# Mutations at the interface of an antibody Fv and Cys-tRNA(Pro)/Cys-tRNA(Cys) deacylase

Target, the Corynebacterium deacylase (possibly one domain of it): MKKIPKTNAMRKLDKLKLDYSTSSYDAKDGVDALHVANSLGVPSKKIFKTIVLEGPHKQHFVAVLSADHELALKKVAAHFGVKNVQLFPWRELKALTGYIRGGCSPIGMKRQFPTVIDDVAKNQDTIYVSAGEIGTQIVLAPETLAHAVSADFAEIRRKKSP

Starting Fv: VH: EVQLVESGGGLVQPDGSLRLSCAVSGYSLTNYSKWNWIRQAPGKGLEWVASVDNNGRTNYNPSVKGRITISRDDSKNTFYLQMNSLRAEDTAVYYCARTNYLNGYRVLDVWGQGTLVTVSS VL: DIQLTQSPSSLSASVGDRVTITCRASQSLDLVNYNELNWYQQKPGKAPKLLIYAASNLQSGVPSRFSGSGSGTDFTLTISSLQPEDFATYYCQQISVFSVTFGQGTKVEIK

Predicted structure:
Amino acid sequence: MKKIPKTNAMRKLDKLKLDYSTSSYDAKDGVDALHVANSLGVPSKKIFKTIVLEGPHKQHFVAVLSADHELALKKVAAHFGVKNVQLFPWRELKALTGYIRGGCSPIGMKRQFPTVIDDVAKNQDTIYVSAGEIGTQIVLAPETLAHAVSADFAEIRRKKSP
Amino acid sequence: EVQLVESGGGLVQPDGSLRLSCAVSGYSLTNYSKWNWIRQAPGKGLEWVASVDNNGRTNYNPSVKGRITISRDDSKNTFYLQMNSLRAEDTAVYYCARTNYLNGYRVLDVWGQGTLVTVSS
Amino acid sequence: DIQLTQSPSSLSASVGDRVTITCRASQSLDLVNYNELNWYQQKPGKAPKLLIYAASNLQSGVPSRFSGSGSGTDFTLTISSLQPEDFATYYCQQISVFSVTFGQGTKVEIK
């Protein structure tokens, strides 16, 4: 008998009747995206980080970005029509989202925040995001993620030099 | 500054086809906005028809799916509405409009002047 | 899909009157796909113009006699003291990543 405890992220996907699978990794050596990629035996371009941001007047935003890229804060601010955004302090993450660092899912936060996914995600048939607990990833189509969290796709990554 | 101008309207016979154009100036279609067609039958309310984003992702009102296609040409900074199998109920003024964020919220912030499509009996 | 029902379909009022227009969503806008509820004004022969965004925020340049309120399924546009230039049709609108829906409109006529 196989039973995997459902996280808030998984329960939201189930409620929305959206297709996903899960994949587990050994977290003993770390929870960063490159460790996750190595542990799962998948290219790091398929591993997507969830980055929580704070804008003017205590607005909060969520950016979903491949492990292979660095976030362009000015592009996120421009996307949402706000003056600026900054990284949200990790020590306060659980109070805002219900998730801890290393286990922050874009899905199933305590409340819904405006979310943007880096458009490079559309190059993948499936991507990996945190399931909301350390050691477990949700595997789903980028379009399924966008539906689940009402996200846009936009270029939010820093460009690499040619 | 940003301006949207519809063209291609006119009189068309039932079951005919027509392509509408929305020329955009003062803003690139490749920027992070969505582009919409909204129509209004004479004496009636507004009805959203279709949208296309900066990545070519499209969404349609279910009432028009299968007969109507939205597309874009970034080199001409123009997006289009291809309408096939036209019916009398497609008679309307067709507006193009931009979806943008205002302080983190989605709005239709810029509209064109509209172009009239008449499907004759 | 979300349907928006406005009430009334039309009304007549005098200059200086308080006017209230309601918009009801077929399902809560707080829960599904991060929906925004906006209000637009349309004068005859013109394209619509944004008045209120995200239920209660006044667009720049819109007179303060306009206000919006509501959440969930029930939303209200109020004109506190009707002016001659407010003769128009008003639409509520939901907008999400995937779709846009308008209410059927409310025509405001001056008595």

The site includes the target's helical residues His79, Phe80, Glu143 and His147, a loop at Gln112 to Pro114, and the stretch from Ser150 to Glu155. Numbering is sequential along each chain, not by an antibody scheme. Residues marked heavy or light are the binder's, and all others are the target's. The structures and the effects on binding are all computed, not measured.

## Light phenylalanine 98 to serine

With light phenylalanine 98 mutated to serine, predicted affinity falls far below that of the starting design. The CDR-L3 ring lies against His147, whereas the serine candidate has no reliable docked arrangement. A small polar side chain probably cannot replace that nonpolar surface.

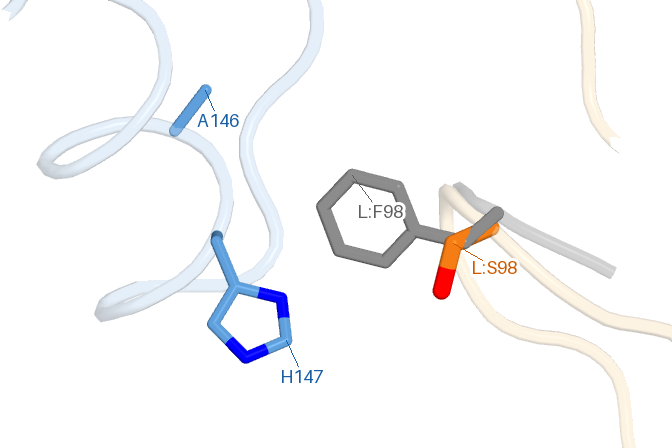
Light phenylalanine 98 to serine near Ala146 and His147, with the old side chain gray, the new one orange and target residues blue. Each close-up shows one of several predicted models, with close polar atoms joined by dashes; the text goes by what most predictions agree on, which may be fewer bonds.

## Heavy tyrosine 101 to tryptophan, light asparagine 33 to glycine

Mutating heavy tyrosine 101 to tryptophan and light asparagine 33 to glycine enhances predicted binding, and the candidate becomes the running best. In CDR-H3, heavy Tyr101 rests on His79, Phe80 and Asp152. Tryptophan keeps its hydrogen bond to Asp152 and packs between Phe80 and Pro114, nonpolar partners that suit a larger ring.

In CDR-L1, glycine gives up a hydrogen bond to Ser150 and only grazes Gln112, while light Tyr34 loses its packing on Gln112. The gain cannot be assigned to either mutation alone.

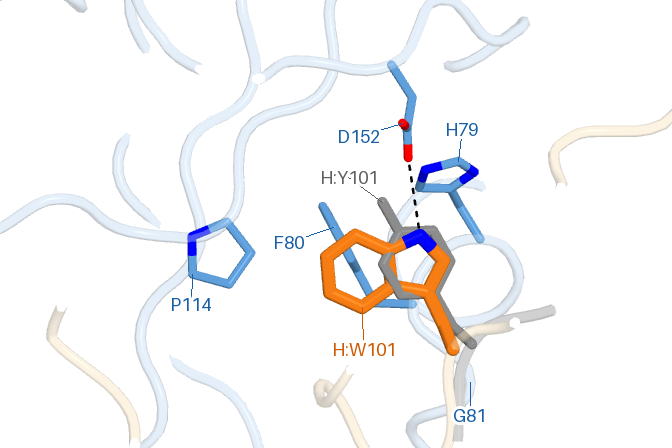
Heavy tyrosine 101 to tryptophan, with His79, Phe80, Pro114 and Asp152.

## Heavy glycine 104 to threonine, light glycine 33 to tryptophan

For heavy glycine 104 to threonine with light glycine 33 to tryptophan, predicted binding suffers severely. Heavy Gly104 makes a backbone-to-backbone hydrogen bond with Phe80, and light Gly33 sits beside Gln112. The candidate's placement is uncertain. Either new side chain could crowd the interface or strain its loop.

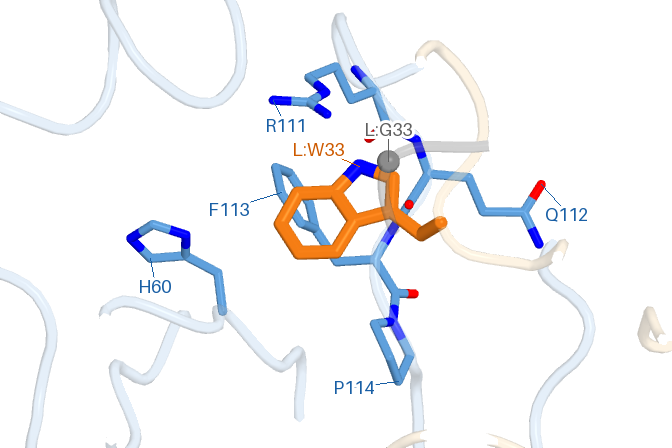
Light glycine 33 to tryptophan, overlaid on the earlier pose near Gln112, Phe113 and Pro114.

## Heavy arginine 57 to tryptophan, light phenylalanine 98 to leucine

With heavy arginine 57 to tryptophan and light phenylalanine 98 to leucine, the binder is expected to track the running best closely. In CDR-H2, a salt bridge to Glu143 gives way to a glancing contact. Light Leu98 still packs on His147, which suggests, given the serine result, that hydrophobic bulk matters more here than aromaticity. Neither mutation is kept.

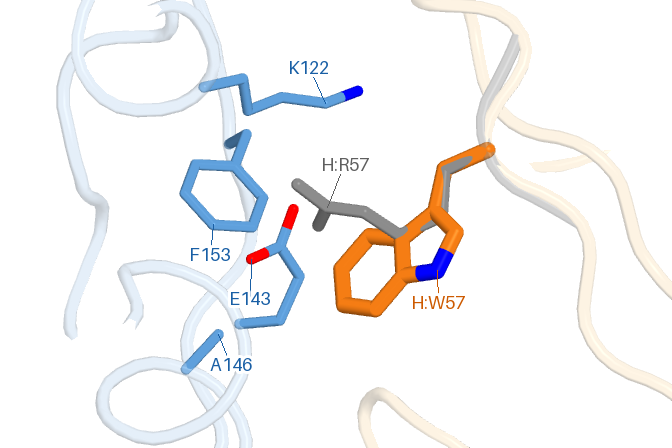
Heavy arginine 57 to tryptophan near Lys122, Glu143 and Phe153, with the old binder overlaid on the new pose.

## Heavy asparagine 55 to serine, heavy arginine 57 to glycine

Heavy asparagine 55 to serine with heavy arginine 57 to glycine gives no appreciable departure from the running best in predicted affinity. Heavy Asn55 hydrogen-bonds to Lys122 and lies on Phe153, whereas serine only brushes Lys122. Glycine removes the Glu143 salt bridge, which again appears dispensable, although a new hydrogen bond from heavy Tyr32 to Asp119 may compensate. The pair is dropped.

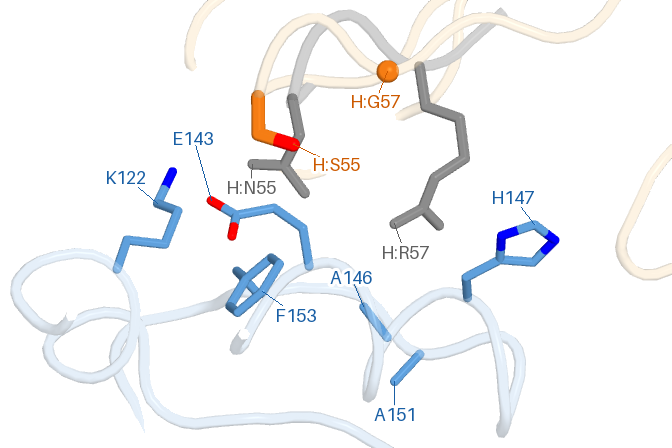
Heavy asparagine 55 to serine and heavy arginine 57 to glycine, with Lys122, Glu143 and Phe153.

## Heavy glycine 104 to serine

Mutating heavy glycine 104 to serine greatly diminishes predicted binding. No dependable pose emerges, and this time a single small side chain is responsible. The backbone hydrogen bond to Phe80 probably requires a close approach, or a loop conformation, that glycine allows.

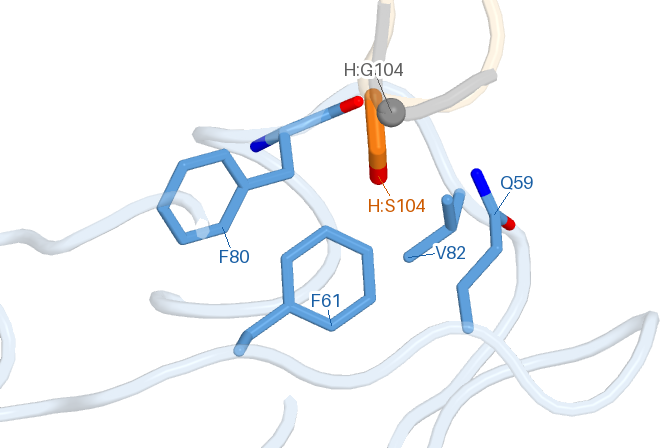
Heavy glycine 104 to serine, overlaid on the earlier pose near Phe61, Phe80 and Val82.

## Heavy glycine 104 to arginine, light leucine 31 to phenylalanine

For heavy glycine 104 to arginine with light leucine 31 to phenylalanine, modelled binding drops sharply, again without a settled pose. Light Leu31 has only marginal contact with Gln112, and its role cannot be separated out. The loss of the glycine next to Phe80 is a plausible cause, as with threonine and serine.

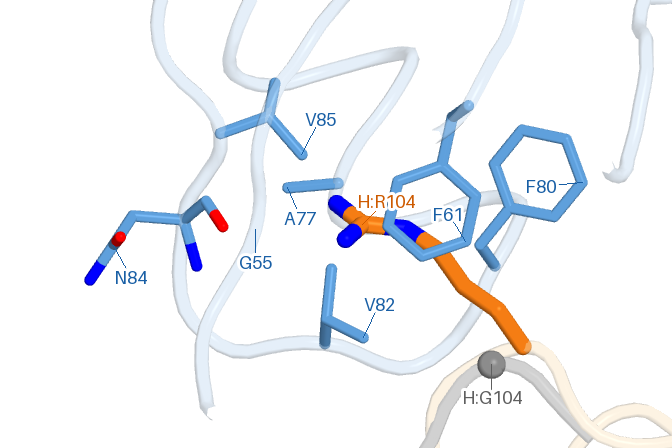
Heavy glycine 104 to arginine, overlaid on the earlier pose near Phe61, Phe80 and Val82.

## Light glycine 33 to tryptophan

With light glycine 33 to tryptophan alone, the binder is expected to underperform the running best by a wide margin. Both residues merely skim Gln112, so the contacts do not explain the loss. CDR-L1 may lack room for so large a ring. Each half of the earlier double mutant thus involves a sensitive position.

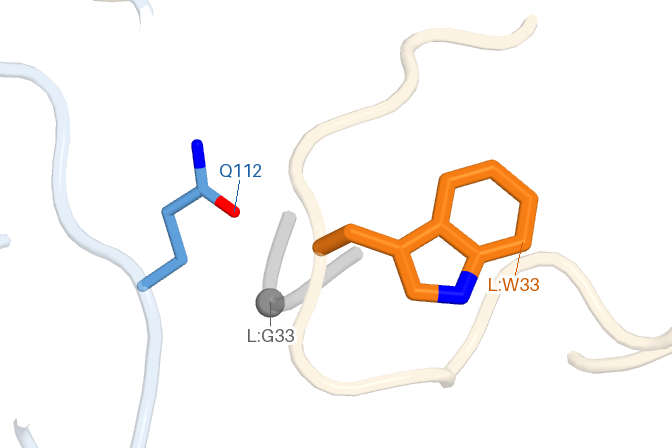
Light glycine 33 to tryptophan near Gln112, with the old binder overlaid on the new pose.

## Light aspartate 30 to glutamate, light tyrosine 34 to serine

Light aspartate 30 to glutamate with light tyrosine 34 to serine leaves predicted affinity about level with the running best. Neither acidic residue engages the target consistently. Serine loses the tyrosine's packing on Phe113 and Pro114, which apparently contributes little in this pose. Neither mutation is carried forward.

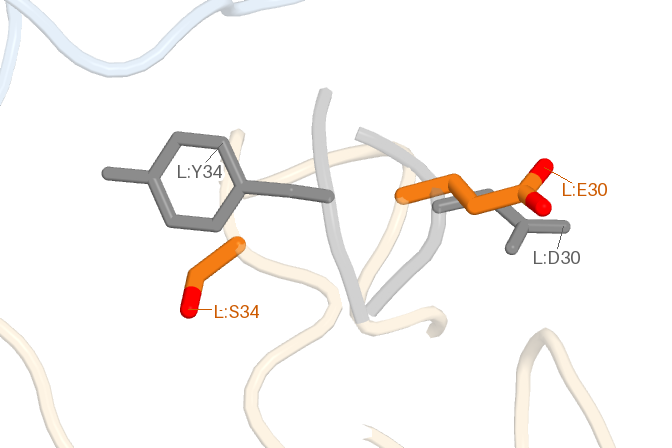
Light tyrosine 34 to serine and light aspartate 30 to glutamate, with the old binder overlaid on the new pose and no target residue close enough to draw.

## Heavy asparagine 55 to tryptophan

Mutating heavy asparagine 55 to tryptophan enhances predicted binding, giving a new running best. The hydrogen bond to Lys122 is replaced by packing across Asp119, Lys122 and Phe153. The broad indole probably buries more surface, including the aliphatic part of the lysine.

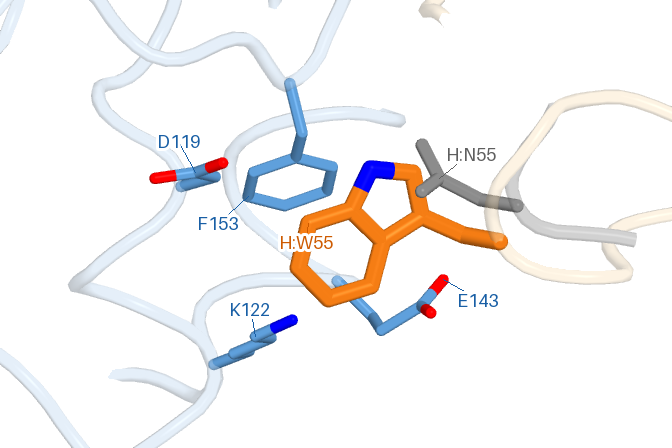
Heavy asparagine 55 to tryptophan, with Asp119, Lys122 and Phe153.

## Heavy tryptophan 55 to lysine, light tyrosine 34 to phenylalanine

For heavy tryptophan 55 to lysine with light tyrosine 34 to phenylalanine, predicted binding improves, and both are kept. Heavy Lys55 exchanges ring packing for salt bridges to Asp119 and Glu155. Light Phe34, lacking the hydroxyl, extends the packing on Gln112 to the nonpolar Phe113 and Pro114.

The Fv also shifts on the target. Heavy Lys34 pairs with Asp152, heavy Arg57 pairs with Asp119, and heavy Tyr32 reaches Ala78. Hydrogen bonds are lost from heavy Trp101 to Asp152, heavy Asn103 to Gly81 and heavy Gly104 to Phe80. Better charge matching may outweigh these losses, but neither mutation is isolated.

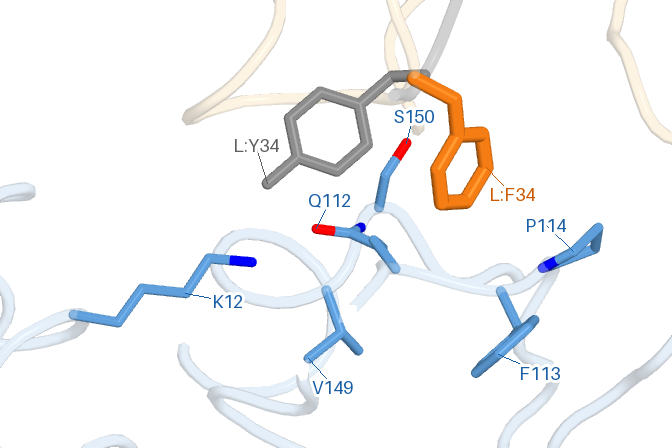
Light tyrosine 34 to phenylalanine, with Gln112, Phe113 and Pro114.

## Heavy tryptophan 101 to arginine

With heavy tryptophan 101 to arginine, the binder is expected to outbind the running best, which it replaces. In the shifted pose, tryptophan lies on His79, Phe80 and Pro114. Arginine still packs on His79 and Phe80, and adds a hydrogen bond to His79 and a salt bridge to Asp152. The backbone bond from heavy Gly104 to Phe80 returns. A long side chain with a charged tip seems to satisfy both the aromatic residues and the neighbouring acid.

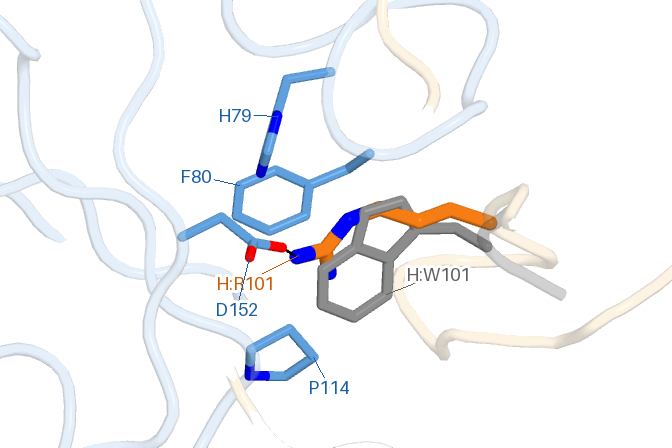
Heavy tryptophan 101 to arginine, with His79, Phe80, Pro114 and Asp152.

## Heavy tyrosine 32 to leucine, heavy arginine 101 to histidine

Heavy tyrosine 32 to leucine with heavy arginine 101 to histidine brings a decline in predicted affinity. In CDR-H1, tyrosine covers Ala78, His79 and Ala154 and hydrogen-bonds to the Glu155 backbone, whereas leucine makes only faint contact with His79 and Ala154. Heavy His101 stays against His79 and Phe80, but offers Asp152 a hydrogen bond in place of a salt bridge.

Heavy Lys55 and heavy Arg57 also lose their pairing with Asp119, and the arginine approaches the like-charged Lys122. Either mutation could be responsible, and both are discarded.

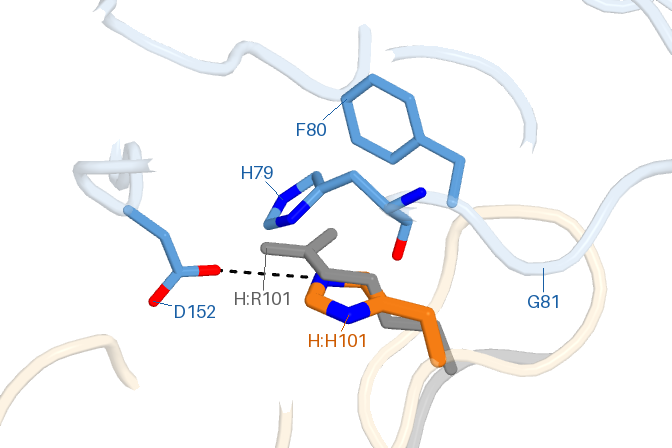
Heavy arginine 101 to histidine, with His79, Phe80 and Asp152.

## Heavy asparagine 103 to phenylalanine, light glutamate 36 to tyrosine

Mutating heavy asparagine 103 to phenylalanine and light glutamate 36 to tyrosine strongly diminishes predicted binding and leaves no reliable pose. Heavy Asn103 sits loosely among Gln59, Phe61 and Phe80 to Val82, and light Glu36 just reaches Ser150. One or both rings may be too large for these spaces.

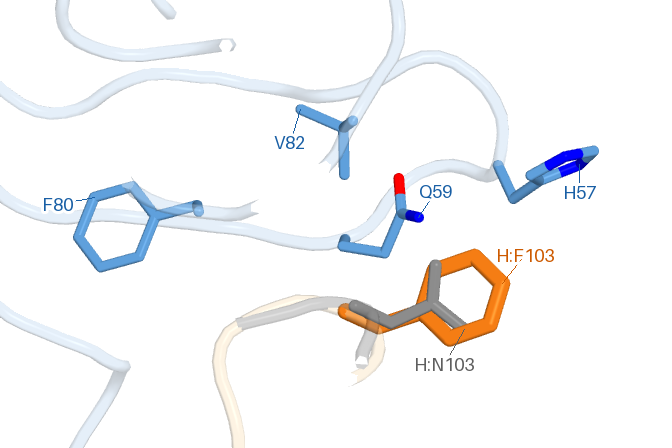
Heavy asparagine 103 to phenylalanine, with Gln59, Phe80 and Val82.

## Light leucine 31 to methionine

For light leucine 31 to methionine, predicted binding suffers, and the leucine stays. It now packs against a helix at Lys12, Lys15 and Leu16, while methionine retains only Lys15. The branched side chain probably fits this surface better than a flexible, linear one.

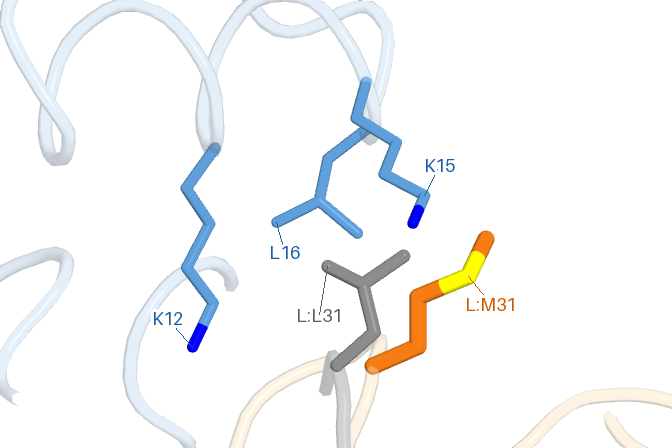
Light leucine 31 to methionine, with Lys12, Lys15 and Leu16.

## Heavy asparagine 103 to isoleucine, light valine 97 to proline

With heavy asparagine 103 to isoleucine and light valine 97 to proline, the binder is expected to outbind the running best, and both are kept. Isoleucine replaces loose contacts with hydrophobic packing on Val82. Proline keeps the valine's contact with Ser150 and Ala151 and may stiffen CDR-L3, while light Phe98 takes over the packing on Ala146. The gain belongs to the pair, and comes despite heavy Lys55 nearing the like-charged Arg157.

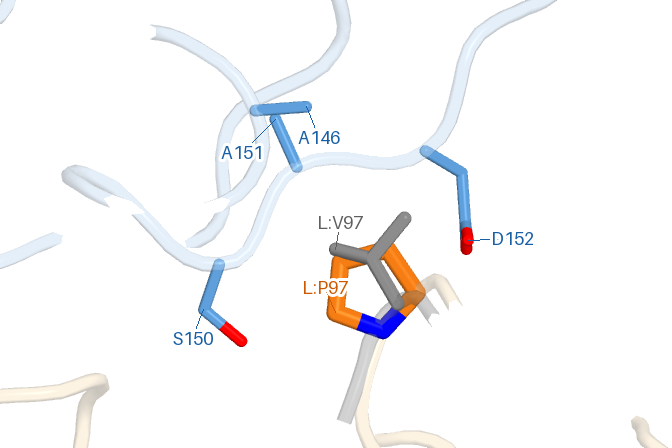
Light valine 97 to proline, with Ala146, Ser150 and Ala151.

## Final design and preferences of the target

This last candidate is the overall best, with a confidently modelled interface and much stronger predicted binding than the start. It differs from the start at heavy Lys55, Arg101 and Ile103 and light Gly33, Phe34 and Pro97.

Final Fv: VH: EVQLVESGGGLVQPDGSLRLSCAVSGYSLTNYSKWNWIRQAPGKGLEWVASVDNKGRTNYNPSVKGRITISRDDSKNTFYLQMNSLRAEDTAVYYCARTNRLIGYRVLDVWGQGTLVTVSS VL: DIQLTQSPSSLSASVGDRVTITCRASQSLDLVGFNELNWYQQKPGKAPKLLIYAASNLQSGVPSRFSGSGSGTDFTLTISSLQPEDFATYYCQQISPFSVTFGQGTKVEIK

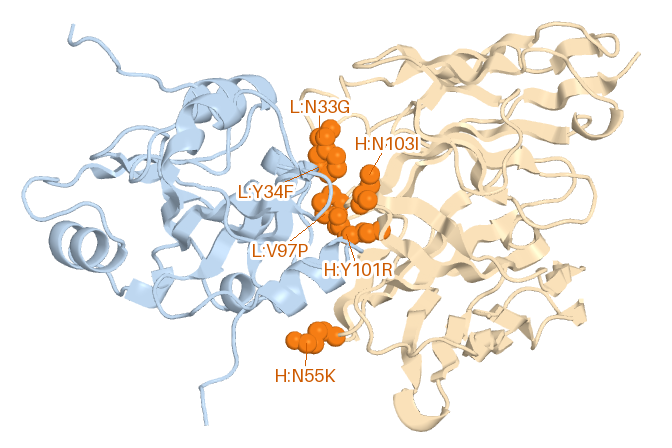
The final complex, with the target pale blue, the binder pale orange and side chains that differ from the start as orange spheres.

The predictions favor positive charge facing the target's acidic residues. Heavy Lys55 and Arg57 meet Asp119, with the lysine also reaching Glu155, and heavy Lys34, Arg101 and Arg106 surround Asp152. Arginine is the preferred residue at heavy 101, where it also packs on His79 and Phe80 in the final pose.

Around this charged centre, they favor well-fitted nonpolar contacts: a bulky hydrophobic residue at light 98 against His147, and leucine at light 31 against the Lys12 to Leu16 helix. Heavy Tyr32 near His79, heavy Ile103 on Val82, light Phe34 on Pro114 and light Pro97 on Ser150 complete the surface, although each is tested only alongside another mutation.

The predictions argue most strongly against replacing heavy Gly104, placing tryptophan at light 33 or putting serine at light 98. Methionine at light 31 and the pair of aromatic rings at heavy 103 and light 36 are also disfavored.